Designing a miniprotein binder for the protease Prp

The target is the ribosomal processing cysteine protease Prp from Bacillota.

Target sequence: MIHVRVKRAGGMISRVTVSGHAGSAPKGEDLICSAVSALVQTFYFSLQRLLQLDVNADVRDGYLAVSIPAEIQAETEAKVALLANSMLVGLEEIDRSYPGFLKVSEE

Starting binder: GSSESLFAAFDGNDDEAEKLAKIVEKLNEALLKALDELEDLGGSLEELKEYFKKYVKELSDNTDDFSPEEQQILLRFVNAAFAALLAALEDSS

The predicted pose of the binder on its target:
Amino acid sequence: MIHVRVKRAGGMISRVTVSGHAGSAPKGEDLICSAVSALVQTFYFSLQRLLQLDVNADVRDGYLAVSIPAEIQAETEAKVALLANSMLVGLEEIDRSYPGFLKVSEE
Amino acid sequence: GSSESLFAAFDGNDDEAEKLAKIVEKLNEALLKALDELEDLGGSLEELKEYFKKYVKELSDNTDDFSPEEQQILLRFVNAAFAALLAALEDSS
């Protein structure tokens, strides 16, 4: 099972953590890992390229974390929230289409 | 069912994940631009809907490299992200 955890500080997303594996499961489960990775990486690259934020990524086997700078302008916070919601909607659609492979939670 | 196989087109993992990531990044760029225009225009949801329809059409016209199944998956992501945008804007007003 893949776990996506969203951490907030002062109402703004501060960190997104993806952990676990679809494992050596059938091809459909491998596609789920690929789709989750694409959505989370796109969130990271959108923050970096489109908003020019200094975001950090920590990547290990079965683990990906994206950390967002704590002090950003209010205008930029609204844009971060929009991009995060774009990612979360995609993850929720995966979970709806393939129940039991993905869990999204907030801390 | 084909709709339940939303991500079946990504069995070529790294290459397909990169294609999806590029499409979603373009969607994110359009959402940010729509947010800026909406703030300038005073928050008209109908204008935002029309802007989003134009963006979806432009994206559909520029997906020559994607199969029909991949285009359908892209449109589902785009529609879902737009719904999230509308919900976020309603909460902020």

Every structure and binding outcome here comes from computation, and none has been measured.

Round 1. Is F10L predicted to raise, lower or preserve binding? Result: it roughly preserves it. The mutation trades an aromatic ring for a smaller aliphatic side chain in a binder loop. Neither version settles into a reliable pose on the target, so there are no contacts to compare. The starting design remains the current lead.

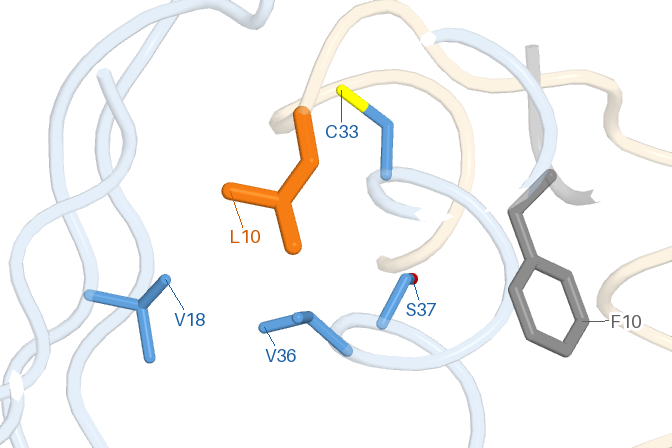
F10L near target V18, C33, V36 and S37, with the old binder laid onto the new pose, the old side chain gray, the new one orange and target residues blue. Dashes in these pictures mark polar contacts in a single prediction; only those that persist from model to model count as bonds in the text.

Round 2. Is a variant with E25D, L35R and D36E worth synthesizing for tighter binding? Result: no, it is predicted to bind worse. These mutations in the binder's first helix shorten one acidic side chain, lengthen another and replace a leucine with a positive charge. The pose is still uncertain, so contacts cannot explain the decline, and all three are dropped.

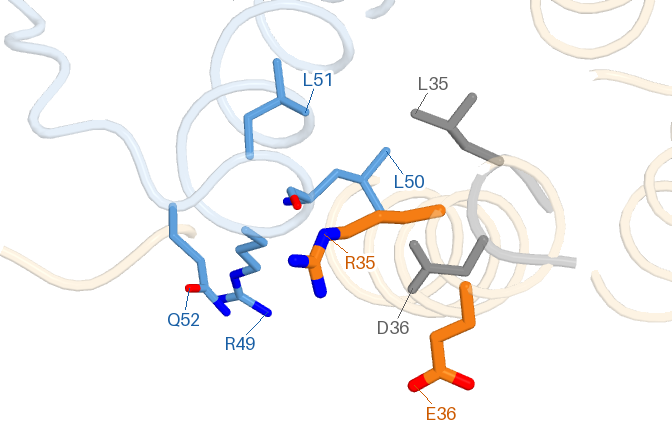
L35R and D36E near target R49, L50, L51 and Q52, with the old binder laid onto the new pose.

Round 3. Do V24L, L35Y and R76K make the binder less effective? Result: no, it is predicted to be more effective. A well-defined pose now appears. From the binder's first helix, L24 rests against target A38 and T42, and Y35 against target L82. From its third helix, K76 hydrogen-bonds to target S97. The larger side chains at 24 and 35 may help seat the helix, though no single mutation can take the credit. All three enter the current lead.

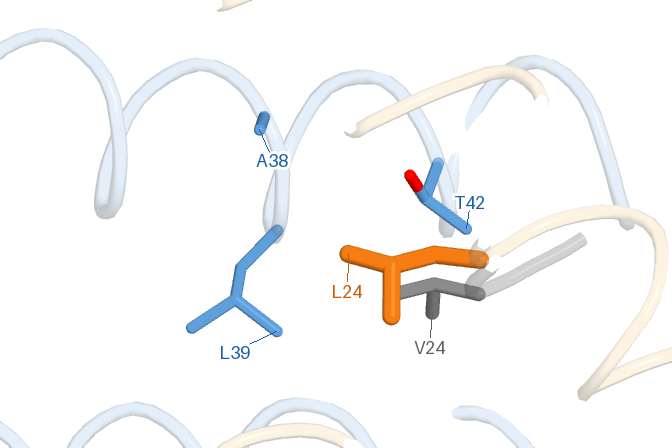
V24L with target A38, L39 and T42.

Round 4. Does F77I raise, lower or preserve predicted binding? Result: it roughly preserves it. In the binder's third helix, F77 touches target A35, L39 and I94, while isoleucine reaches only L39. Some contacts from binder L6 and F10 also disappear. These losses cost surprisingly little, suggesting that a smaller hydrophobic residue is tolerated here. The current lead keeps F77.

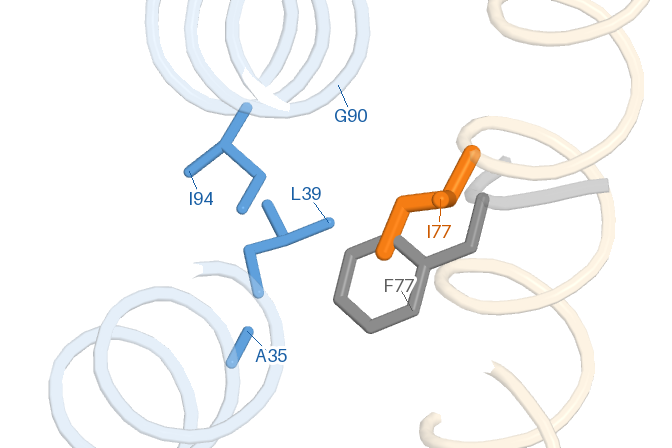
F77I with target A35, L39, G90 and I94.

Round 5. Would D11N, E25V and A88K be worth making together? Result: probably not, as predicted binding looks unchanged. The binder's loop residue D11 hydrogen-bonds to target H21 and contacts K27 and G28, whereas asparagine finds no stable partner. Valine at 25 gives up a salt bridge to target R49, keeps L50 and adds T42. Lysine at 88, like alanine, only grazes the target. Gains and losses may cancel, and none of the mutations is kept.

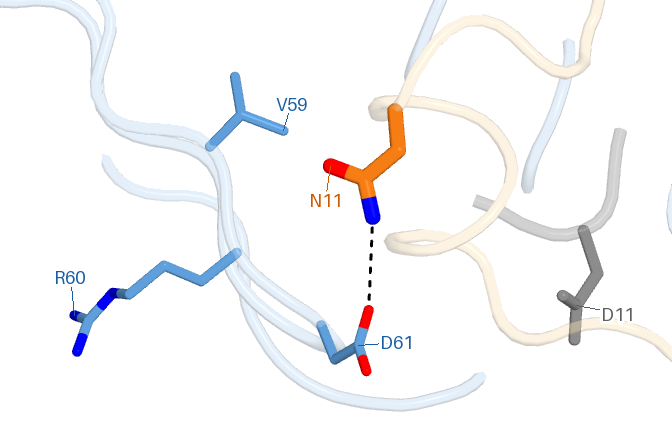
D11N near target V59, R60 and D61, with the old binder laid onto the new pose.

Round 6. Does D11E weaken the binder? Result: no, it is predicted to be about equally effective. Glutamate keeps the charge but is longer, and it too loses the contacts with target H21, K27 and G28. Two different replacements have now shed these contacts without a net penalty, so they probably contribute little. D11 stays.

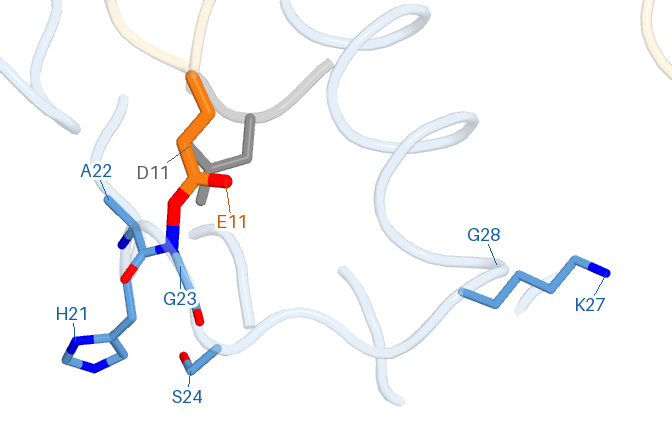
D11E with target H21, K27, G28 and nearby residues.

Round 7. What does E29L do to predicted binding? Result: it leaves it about the same. Both glutamate and leucine at this position in the binder's first helix lie against target L50. Leucine might seem the better partner for another leucine, but it reaches nothing new. The current lead is unchanged.

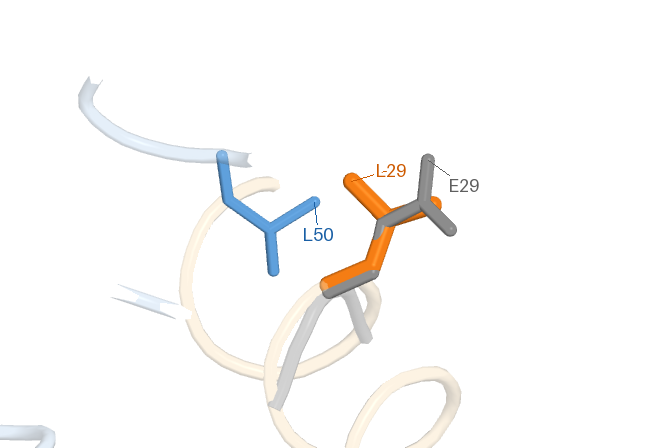
E29L with target L50.

Round 8. Is I73L worth synthesizing? Result: likely yes, since it is predicted to bind better. Both isomers contact target L31 from the binder's third helix. Elsewhere, binder L24 gains contact with target L39 and binder E69 hydrogen-bonds to target Y98, while binder E25 leaves target L50. Leucine branches farther from the backbone and suits helices better, which may let the binder settle more snugly. I73L joins the current lead.

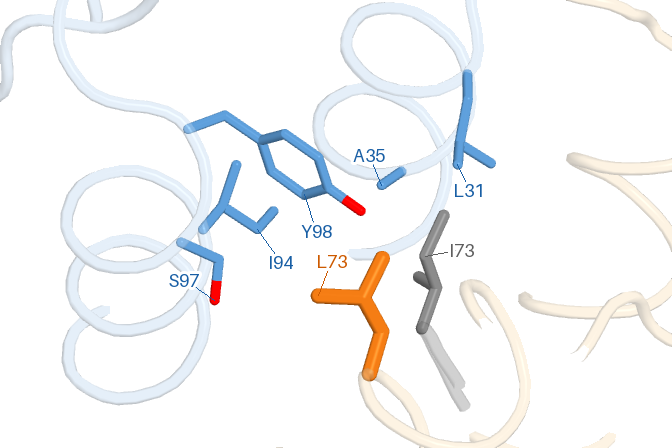
I73L with target L31, A35, I94, S97 and Y98.

Round 9. Does L85K make the binder less effective? Result: yes, predicted binding falls. Lysine still touches target L82 from the binder's third helix, but it brings a charge to a contact between two leucines, probably a poorer match. Binder L24 also loses target A38, and binder E69 loses target L31 and Y98. L85 is retained.

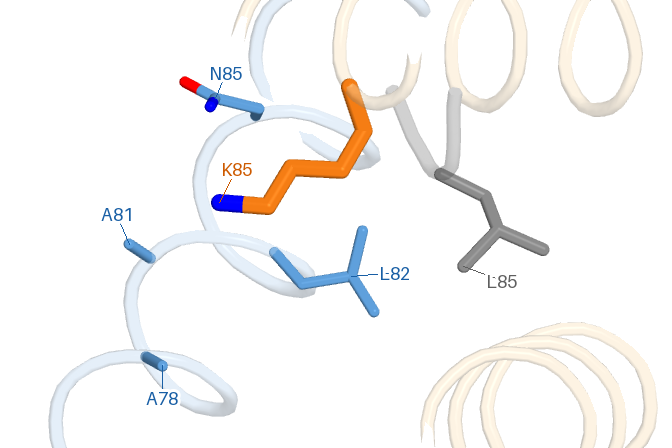
L85K with target A78, A81, L82 and N85.

Round 10. Are L24F, D36A and F77Y together expected to raise, lower or preserve binding? Result: they lower it. Phenylalanine at 24 meets the same target residues as leucine: A38, L39 and T42. Alanine at 36 removes a salt bridge to target K79, along with a close approach to the like-charged E75. Tyrosine at 77 keeps target L39 and G90 and hydrogen-bonds to S86, but loses I94. This round cannot separate their effects, and the set is discarded.

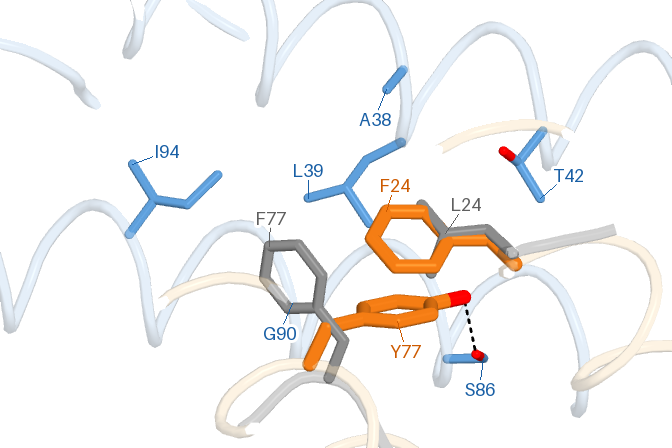
F77Y and L24F with target A38, L39, T42, S86, G90 and I94.

Round 11. Is L24F alone worth making? Result: no, it is predicted to bind worse. The ring again contacts target A38, L39 and T42, and binder E69 loses its hydrogen bond to target Y98. A bulkier, stiffer side chain may simply fit less well where leucine already suffices. L24F could thus explain part or all of the previous decline, leaving D36A and F77Y unresolved. L24 stays.

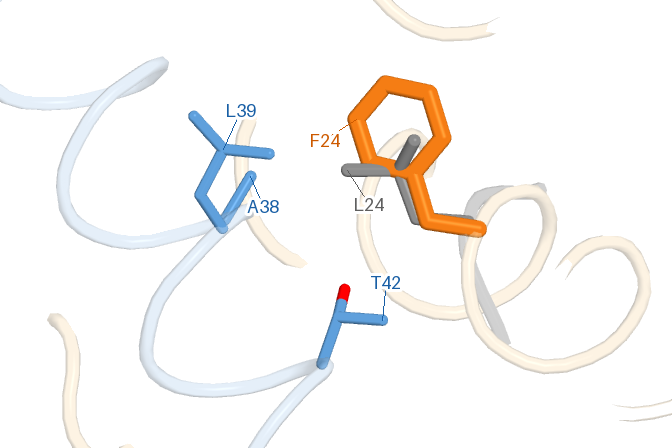
L24F with target A38, L39 and T42.

Round 12. Do A9S, N13R and N28K reduce the binder's effectiveness? Result: yes, predicted binding drops sharply. In the current lead, binder loop residues A9 and N13 make hydrogen bonds involving the backbone to target G62 and S34, respectively. Binder N28, in the first helix, hydrogen-bonds to target S46 and lies against L83. The variant has no reliable pose at all. Long, charged side chains may not fit where the asparagines sit, but the cause is not isolated, and all three mutations are dropped.

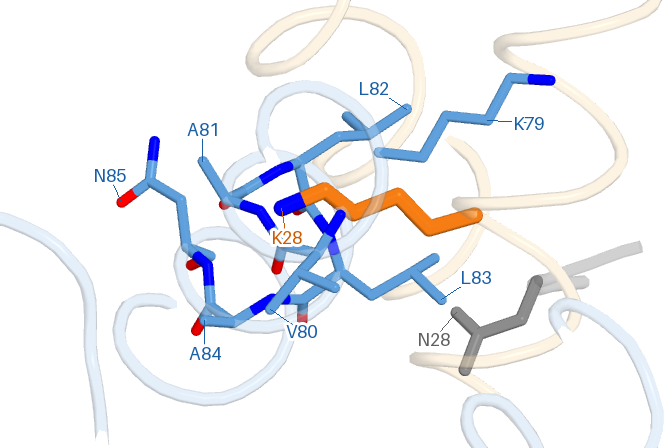
N28K near target K79, L82, L83 and their neighbors, with the variant laid onto the earlier design's pose.

Round 13. Does L73N raise, lower or preserve predicted binding? Result: it lowers it. The small, polar asparagine loses contact with target L31 and only brushes Y98. Since isoleucine and leucine both reach L31, this position seems to need a hydrophobic side chain, with leucine the best of those tried. The current lead keeps L73.

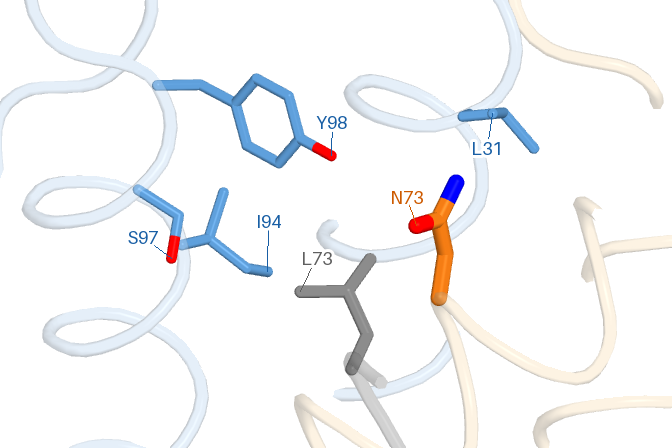
L73N with target L31, I94, S97 and Y98.

Round 14. Would A81V be worth synthesizing? Result: no, its predicted binding is weaker. In the binder's third helix, A81 only skims target S86, while valine presses against both S86 and V89. Farther along the helix, binder E69 loses target L31 and Y98, and binder K76 loses its hydrogen bond to target S97. The added bulk may push the helix out of place, so A81 remains.

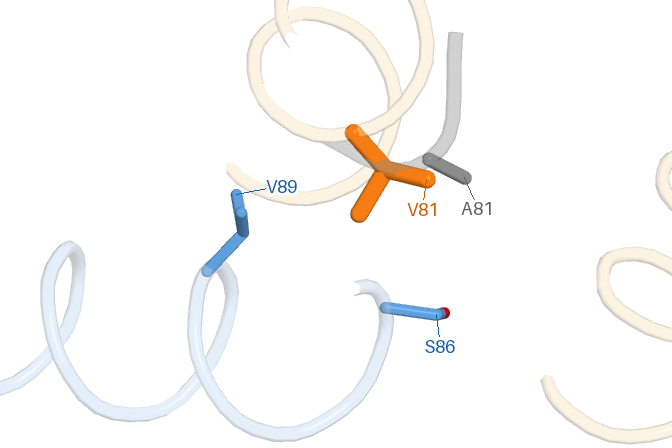
A81V with target S86 and V89.

Round 15. Does E25M make the binder less effective? Result: no, it is predicted to be far more effective. Methionine gives up the salt bridge to target R49 and stretches from the binder's first helix across target T42, F45, S46 and L50. Binder A21 also gains contact with target A38, while a few contacts elsewhere go, including the bond from binder E69 to target Y98. Covering this largely hydrophobic patch appears to be worth more than an exposed charge pair. The shorter valine reached only T42 and L50 in round 5, though other mutations accompanied it. E25M enters the current lead.

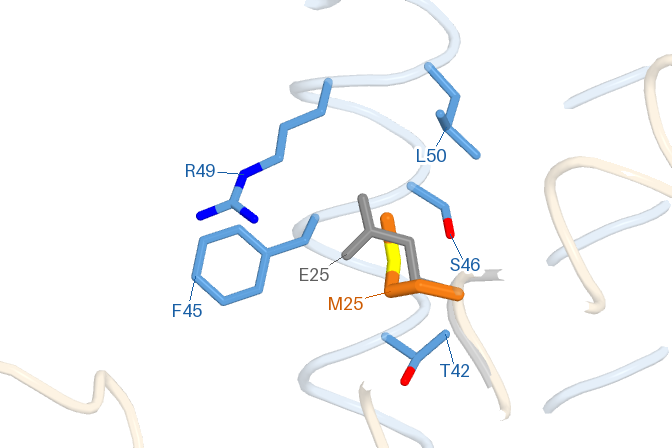
E25M with target T42, F45, S46, R49 and L50.

Round 16. Which way does A81Q move predicted binding? Result: it lowers it greatly. Glutamine contacts and hydrogen-bonds to target S86, but nearby binder A84 loses its own contact with that serine. Both a hydrophobic and a polar replacement have now fared worse than alanine, which suggests that there is little room here, even for a group that adds a hydrogen bond. A81 is kept.

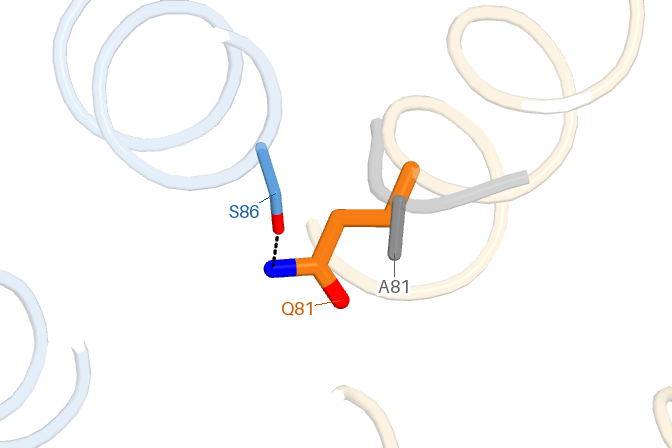
A81Q with target S86.

Round 17. Is D11S worth making for tighter binding? Result: probably not, as predicted binding barely moves. In the current lead, D11 merely grazes target C33, and serine does likewise. The surrounding loop shifts: binder F7 gains target Y44 and V59, while binder A9 loses its backbone bond to target G62. These exchanges seem to balance, and D11 stays.

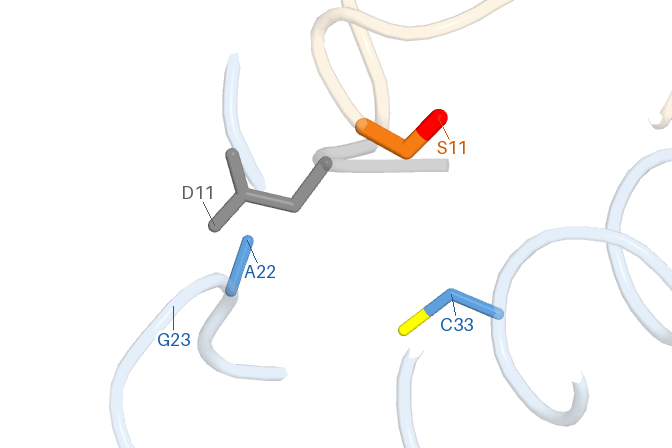
D11S with target A22, G23 and C33.

The best design overall is the lead from round 15, carrying V24L, E25M, L35Y, I73L and R76K. It has a confidently modelled interface and is predicted to bind far better than the start.

Final binder: GSSESLFAAFDGNDDEAEKLAKILMKLNEALLKAYDELEDLGGSLEELKEYFKKYVKELSDNTDDFSPEEQQLLLKFVNAAFAALLAALEDSS

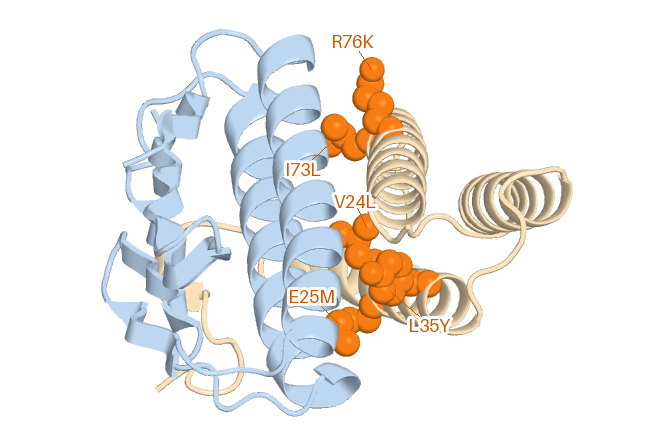
The final complex, with the target pale blue, the binder pale orange and the side chains that differ from the start as orange spheres.

The predictions favor a binder that lays well-fitted hydrophobic side chains from two helices against the target's helices. On the binder's first helix, that means leucine at 24 against target A38, L39 and T42, and a long, flexible methionine at 25 across T42, F45, S46 and L50. Binder L32 and Y35 extend this surface toward target K79, L82 and L83, while binder N28 and D36 supply polar contacts to target S46 and K79. None of these four was tested alone.

On the third helix, the predictions favor leucine at 73 against target L31, phenylalanine or isoleucine at 77 against L39, a small alanine at 81 facing S86, and leucine at 85 against L82. In the binder's early loop, L6, F7 and F10 add packing around target V18, Q41, Y44 and V59, while position 11 accepts several polar residues with little effect.

The changes to avoid, by these predictions, are phenylalanine at 24, extra bulk at 81, a polar or charged residue in place of the leucines at 73 and 85, and the combination of A9S, N13R and N28K. Against this target, a side chain's fit appears to matter more than an added hydrogen bond or salt bridge.